# Editing a minibinder against a DUF3168 protein

The target is the DUF3168 domain-containing protein from Budvicia aquatica.

Target sequence: MIELQVKAELEKLTGLEVYPLSRPDDINECIVYIPISDPAVETGFVRTGLVALRLQVDFYCIDYEEARAHDRAVWNAWKNITHGKIGAKSVQYVTRGGKIERRYSDASPSGIFCISRDFIIYHDEDSE

Starting binder: SNRLRIRLLLDDGRILLASVFPNGKVIVFLMYLDEEGVETLYMTADELIEYLREQRKYFIKVSDEEFEEVLRRVREFVAAN

The predicted pose of the binder on its target:
Amino acid sequence: MIELQVKAELEKLTGLEVYPLSRPDDINECIVYIPISDPAVETGFVRTGLVALRLQVDFYCIDYEEARAHDRAVWNAWKNITHGKIGAKSVQYVTRGGKIERRYSDASPSGIFCISRDFIIYHDEDSE
Amino acid sequence: SNRLRIRLLLDDGRILLASVFPNGKVIVFLMYLDEEGVETLYMTADELIEYLREQRKYFIKVSDEEFEEVLRRVREFVAAN
Repeated sequence: MIELQVKAELEKLTGLEVYPLSRPDDINECIVYIPISDPAVETGFVRTGLVALRLQVDFYCIDYEEARAHDRAVWNAWKNITHGKIGAKSVQYVTRGGKIERRYSDASPSGIFCISRDFIIYHDEDSE
Repeated sequence: SNRLRIRLLLDDGRILLASVFPNGKVIVFLMYLDEEGVETLYMTADELIEYLREQRKYFIKVSDEEFEEVLRRVREFVAAN
């Protein structure tokens, strides 16, 4: 599954622990990834063999500038992928969606910053 | 915490953010606060110490005593893990 390769790549790029779906209790600094959709990419009567995985990536940090650095570093690594890979999985290219920035004041003395970014990962359809 | 964090300001308007992990691996970010883009460097803690010394003259708003304290904290963090 490409999501596991994305998890490992996010860990490599940022050094943060990466979790699916939700942030664990008592973990103030981590990355959370949330698969949103993965439609097949089709043109007319022809299957392209591609899937467009829309992935929400949440960067949780106690330092706002560090959260911004992680978001930028991930995009900087993925923006030039053209017929490349994320981990062991072939990736045709990646686009970046919008972001939402939040601060949660009740989680630590300084609060926790979250930058939530969408990435669309175009990858080859898995064979059965 | 599971890592040592270092923040330094450069005279060209960039900020350096370094994370030193218990296994001695280091990730360094260099970025402008008001622009897109980031330079990412991967190194060891020993390489970080040498890198920071080589770049000392470009760091602002940090005394020599404070700078040496940063280097000492890197060494102590790695030695403790």

All structures here are computed models, and all binding outcomes are predictions drawn from them, not measurements.

## R3K

Binder Arg3, in a loop, forms salt bridges with target Glu29 and Glu66. Would R3K hurt the binder's predicted grip?

Prediction: No, it would improve it, and R3K is carried forward. Lys3 bridges only to Glu66, and binder Leu17 loses its packing there. The positive charge survives, but the contacts do not explain the gain.

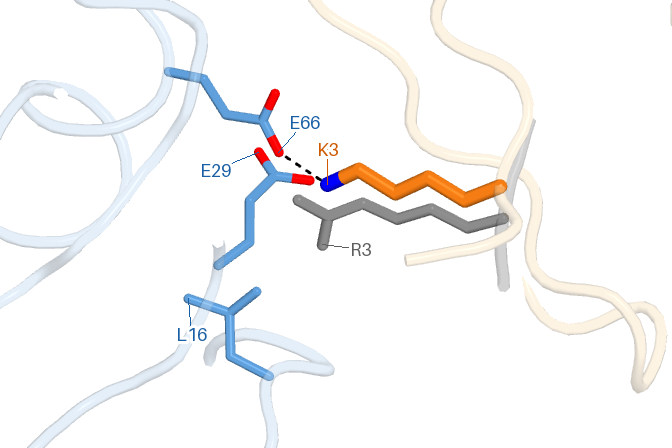
R3K with target Leu16, Glu29 and Glu66; close-ups show old side chains in gray, new ones in orange and target residues in blue. Each close-up shows one of several predicted models, with close polar atoms joined by dashes; the text goes by what most predictions agree on, which may be fewer bonds.

## F21A, F29L and E35R

Binder Phe21 rests on target Gly15, Phe29 lies against Ala69, His70 and Ala73, and Glu35 makes a backbone hydrogen bond to Arg72. With these edits, would predicted binding get stronger?

Prediction: No, it would weaken sharply, leaving no reliable pose. Removing both aromatic rings may strip away too much packing.

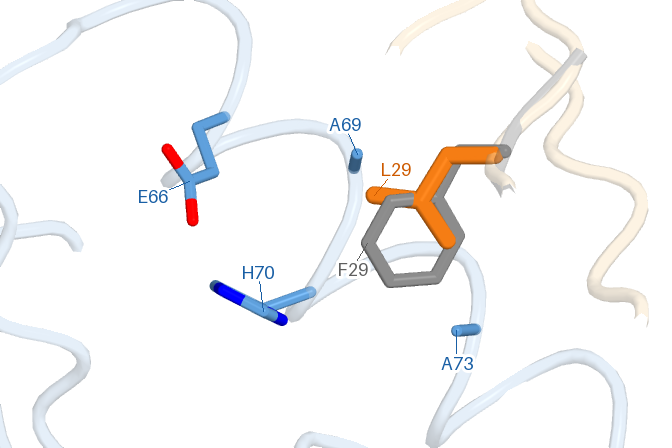
F29L, overlaid on the earlier pose, with target Glu66, Ala69, His70 and Ala73.

## F29H and T40R

Binder strand residue Phe29 covers target Ala69, His70 and Ala73, while Thr40 grazes Ala73. True or false: these edits change predicted binding very little.

Prediction: False; binding deteriorates greatly, and the binder cannot be placed with confidence. More polar side chains may suit this alanine-rich helix face poorly.

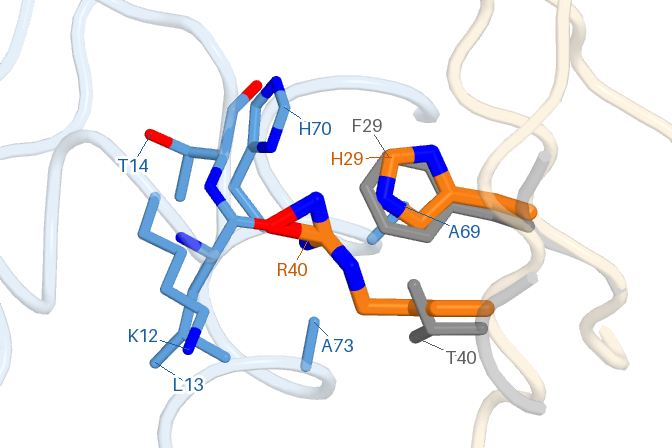
F29H and T40R with target Lys12, Leu13, Thr14, Ala69, His70 and Ala73.

## M31E, Y32F and Y42H

Binder Met31 packs against target Glu65, Ala69 and Arg72. Tyr32 has a backbone hydrogen bond to Arg72, and Tyr42 bonds to the backbone of target Leu13. How does predicted affinity change?

Prediction: It falls steeply, with no dependable pose. Target Glu65 could repel Glu31, or histidine may not reach Leu13.

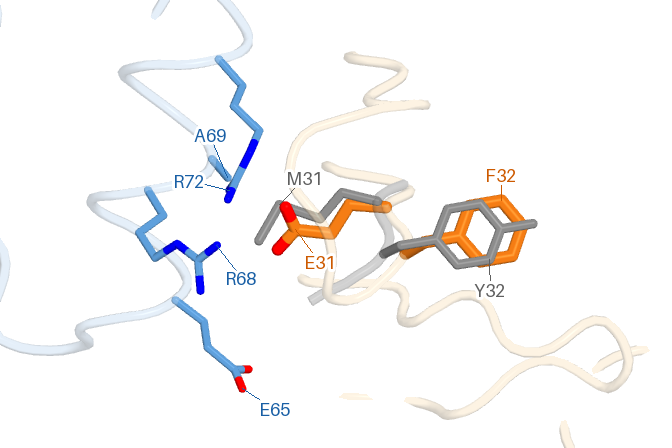
M31E and Y32F with target Glu65, Arg68, Ala69 and Arg72.

## I27L

Binder Ile27, on a strand, sits against target Thr14. State how I27L alters the modeled interaction.

Prediction: It leaves the interaction about the same, and the best design so far stands. Leu27 also packs on Thr14, suggesting that either hydrophobic shape fits.

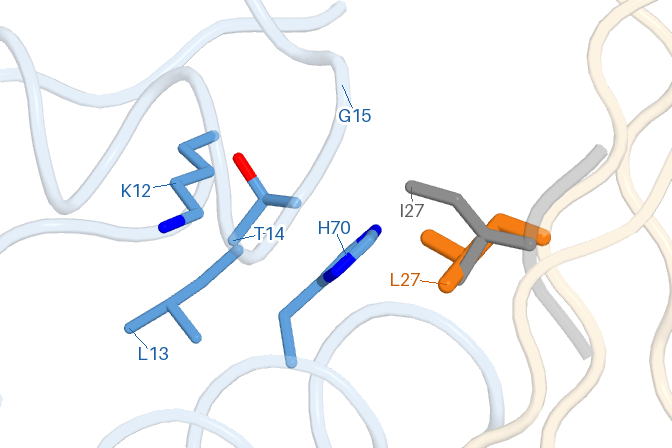
I27L with target Lys12, Leu13, Thr14, Gly15 and His70.

## L33A and E35G

In a binder loop, Leu33 packs against target Glu65 and makes backbone hydrogen bonds to Arg68 and Arg72. Glu35 has one to Arg72. Would this variant hurt the predicted grip?

Prediction: Yes, it would weaken binding. Ala33 only brushes Glu65, while Gly35 keeps its bond. Binder Met31 and Tyr32 lose Arg72, though Asp34 gains a bond to Arg68 and Glu36 a salt bridge to Arg72. Smaller residues may let the loop settle less favorably.

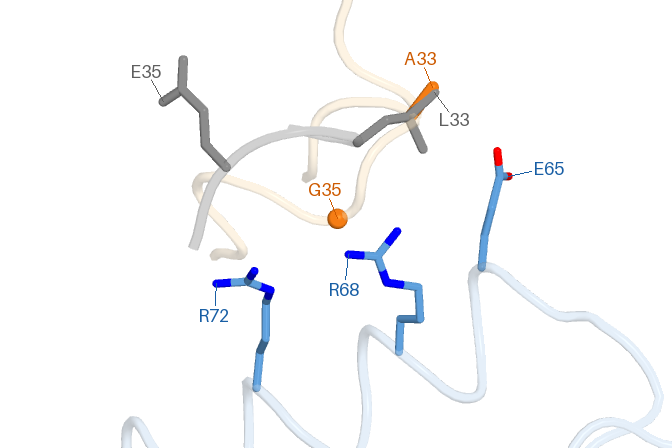
L33A and E35G with target Glu65, Arg68 and Arg72.

## K3M and Y42F

Binder Lys3 pairs with target Glu66, and Tyr42 hydrogen-bonds to the Leu13 backbone. With these edits, would predicted binding get stronger?

Prediction: No, it would become far weaker, with no trustworthy pose. Methionine lacks the charge and phenylalanine the hydroxyl, so either loss could be responsible.

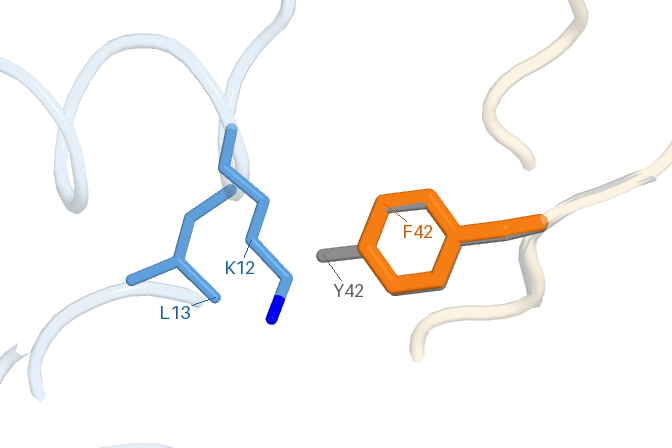
Y42F, overlaid on the earlier pose, with target Lys12 and Leu13.

## M31Y and E36Q

Binder Met31 lies against target Glu65, Ala69 and Arg72, and Glu36 forms a salt bridge with Arg96. True or false: these edits change predicted binding very little.

Prediction: False; binding deteriorates, and the pose is uncertain. A rigid ring may crowd the helix, and neutral glutamine cannot keep the salt bridge.

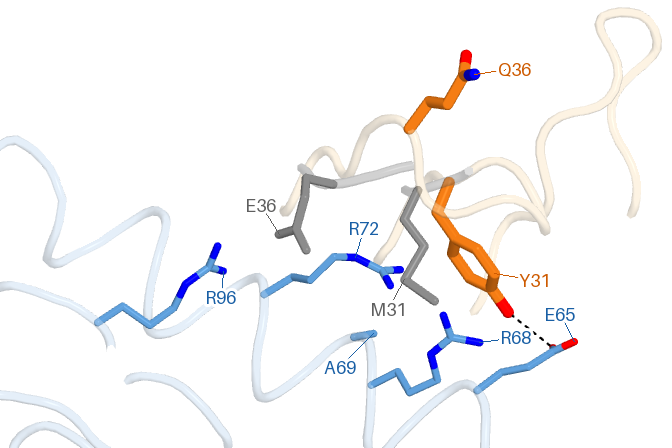
M31Y and E36Q with target Glu65, Arg68, Ala69, Arg72 and Arg96.

## G37T and Y42F

Binder Gly37 makes a backbone hydrogen bond to target Arg72, and Tyr42 bonds to the Leu13 backbone. Describe the change in predicted affinity.

Prediction: It drops sharply, and no convincing pose emerges. The missing hydroxyl is again a suspect, although branched threonine could also strain the loop.

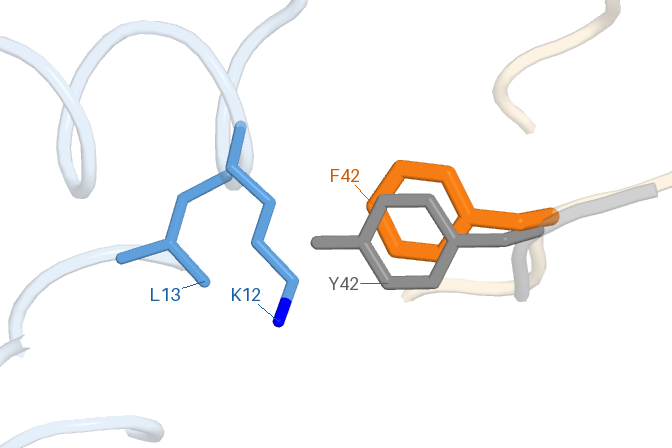
Y42F with target Lys12 and Leu13.

## R5Y, L17F and F29I

Binder Arg5 bridges to target Glu29 and Glu66 and leans on Ile62. Leu17 touches Glu65, and Phe29 covers Ala69, His70 and Ala73. State how these edits alter the modeled interaction.

Prediction: It is greatly diminished, and the binder's placement is unresolved. Losing the charge at 5 or the ring at 29 is a plausible cause.

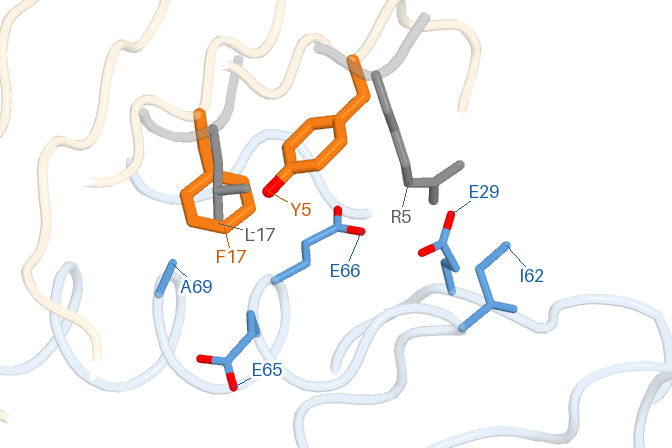
R5Y and L17F with target Glu29, Ile62, Glu65, Glu66 and Ala69.

## F29Y and G37D

Binder Phe29 packs against target Ala69, His70 and Ala73, and Gly37 has a backbone hydrogen bond to Arg72. Would this variant hurt the predicted grip?

Prediction: No, it would improve it, and both edits are kept. Tyr29 preserves the packing and adds a hydrogen bond to His70. Asp37 gives up Arg72 and lightly touches Asn76 and Lys79. Binder Ser19 loses a hydrogen bond to Glu66, and Met31 its Arg72 contact. The added hydroxyl may drive the gain, but neither edit is tested alone.

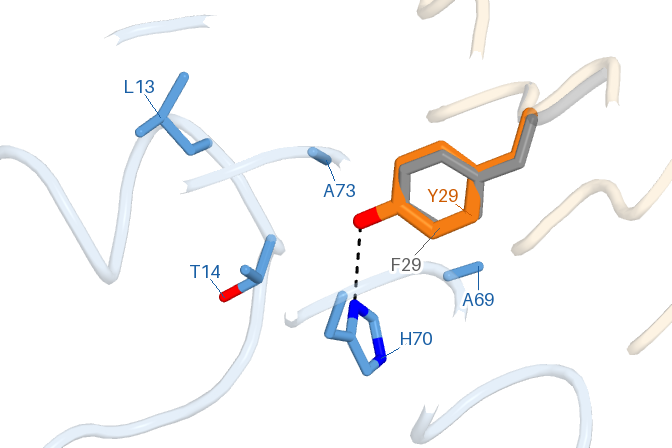
F29Y with target Leu13, Thr14, Ala69, His70 and Ala73.

## R7V and L33I

Binder Arg7, on the first strand, pairs with target Glu65. Leu33 packs on Glu65 and makes backbone bonds to Arg68 and Arg72. With these edits, would predicted binding get stronger?

Prediction: No, it would weaken greatly, with no reliable pose. Valine cannot form the salt bridge, and isoleucine's branching may disturb the loop.

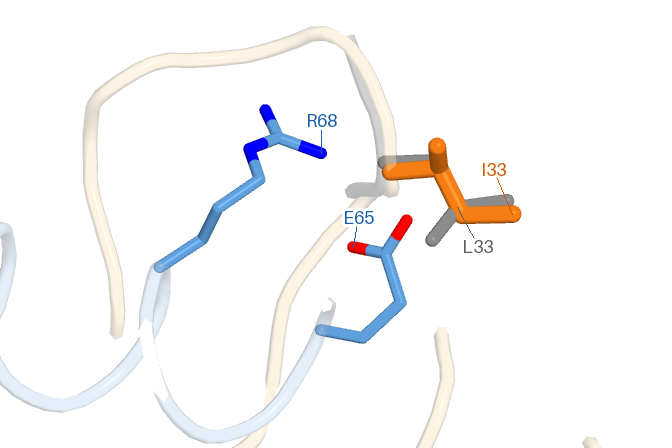
L33I with target Glu65 and Arg68.

## S19R, E36W and Y42D

Binder Ser19 skims target Glu66, Glu36 pairs with Arg96, and Tyr42 packs on Leu13 and bonds to its backbone. True or false: these edits change predicted binding very little.

Prediction: False; binding deteriorates badly. Arg19 gains a salt bridge to Glu66 and a hydrogen bond to the Thr14 backbone. However, Trp36 merely grazes Arg72, Asp42 holds no steady contact, and binder Leu33 loses its bond to Arg68. These losses apparently outweigh the gains.

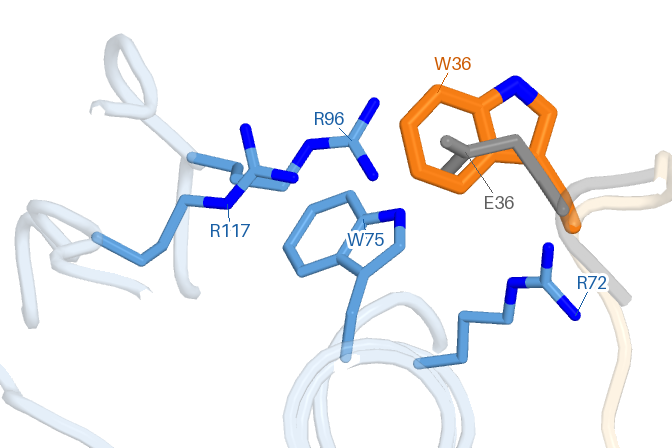
E36W with target Arg72, Trp75, Arg96 and Arg117.

## R7K and E36D

Binder Arg7 forms a salt bridge with target Glu65, as Glu36 does with Arg96. How does predicted affinity change?

Prediction: It rises, and both edits join the best design so far. Lys7 pairs with Asp63 as well as Glu65, and Asp36 retains Arg96. Binder Arg5 gains packing on Asp63, and Met31 regains Arg72. Keeping the charges on shorter side chains may allow a closer fit.

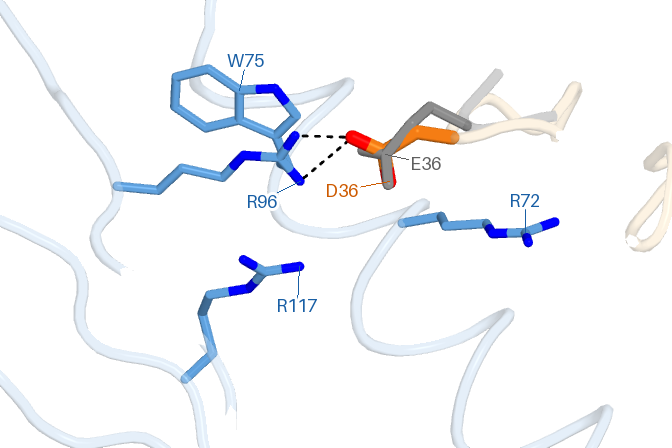
E36D with target Arg72, Trp75, Arg96 and Arg117.

## S19L, I27L and L33E

Binder Ser19 is in slight contact with target Glu66, and Ile27 rests on Thr14. Leu33 packs on Glu65, with backbone bonds to Arg68 and Arg72. State how these edits alter the modeled interaction.

Prediction: It is enhanced, and all three are carried forward. Leu19 packs against Glu66, Leu27 keeps Thr14, and Glu33 retains only the Arg72 bond. New links join binder Lys3 to Glu29, Asp36 to Asn76 and Asp37 to Lys79, while Arg5 leaves Ile62 and Leu17 and Met31 leave Glu65. Since I27L alone changes little, the gain probably involves Leu19's packing or Glu33's charge near the target's arginines.

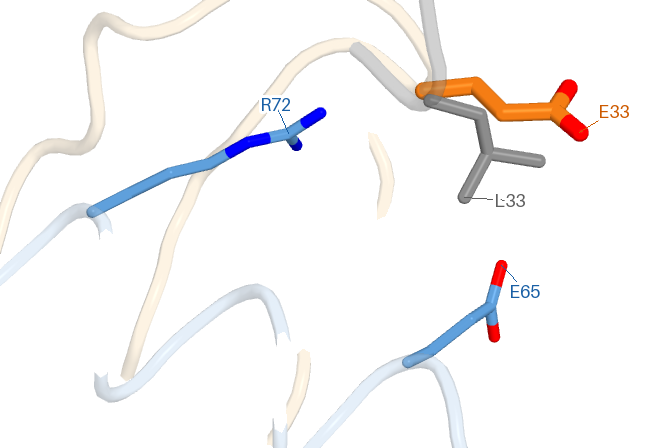
L33E with target Glu65 and Arg72.

## K7M and T40F

Binder Lys7 bridges to target Asp63 and Glu65, and Thr40 just reaches Ala73. Would this variant hurt the predicted grip?

Prediction: Yes, severely, and no credible pose remains. Methionine forfeits the salt bridges, and phenylalanine may be too bulky at 40.

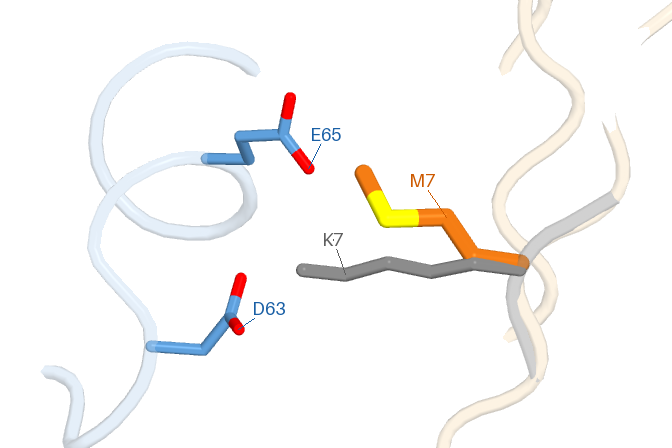
K7M, overlaid on the earlier pose, with target Asp63 and Glu65.

## The final design

The best design overall carries R3K, R7K, S19L, I27L, F29Y, L33E, E36D and G37D. It is predicted to bind far better than the start, and its interface is modeled with confidence.

Final binder: SNKLRIKLLLDDGRILLALVFPNGKVLVYLMYEDEDDVETLYMTADELIEYLREQRKYFIKVSDEEFEEVLRRVREFVAAN

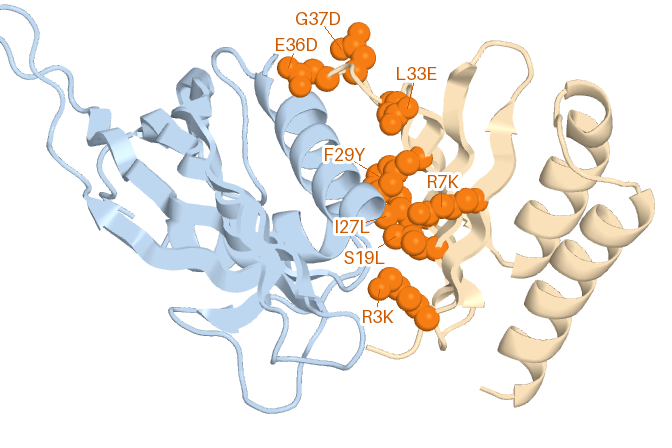
The final complex, with the target pale blue, the binder pale orange and side chains that differ from the start as orange spheres.

## What this target wants

The predictions favor positive side chains at binder positions 3, 5 and 7, facing target Glu29, Asp63, Glu65 and Glu66. They also favor aspartates at 36 and 37, facing Arg96 and Lys79, in a loop whose backbone bonds to Arg72.

Hydrophobic packing completes the modeled interface. Binder Leu17 and Leu19 meet target Glu66, Phe21 meets Gly15, leucine or isoleucine at 27 meets Thr14, Met31 meets Ala69, and Val38 meets Arg72, Ala73 and Asn76. Tyrosine is favored at 29, where it covers the helix and bonds to His70, and at 42, where it bonds to the Leu13 backbone.

The predictions argue against removing the charge at 3, 5, 7 or 36, replacing Tyr42 or Met31, putting leucine, isoleucine or histidine at 29, or adding bulk at 40. Each of these warnings comes from variants with several edits, so the blame on any one position is an inference.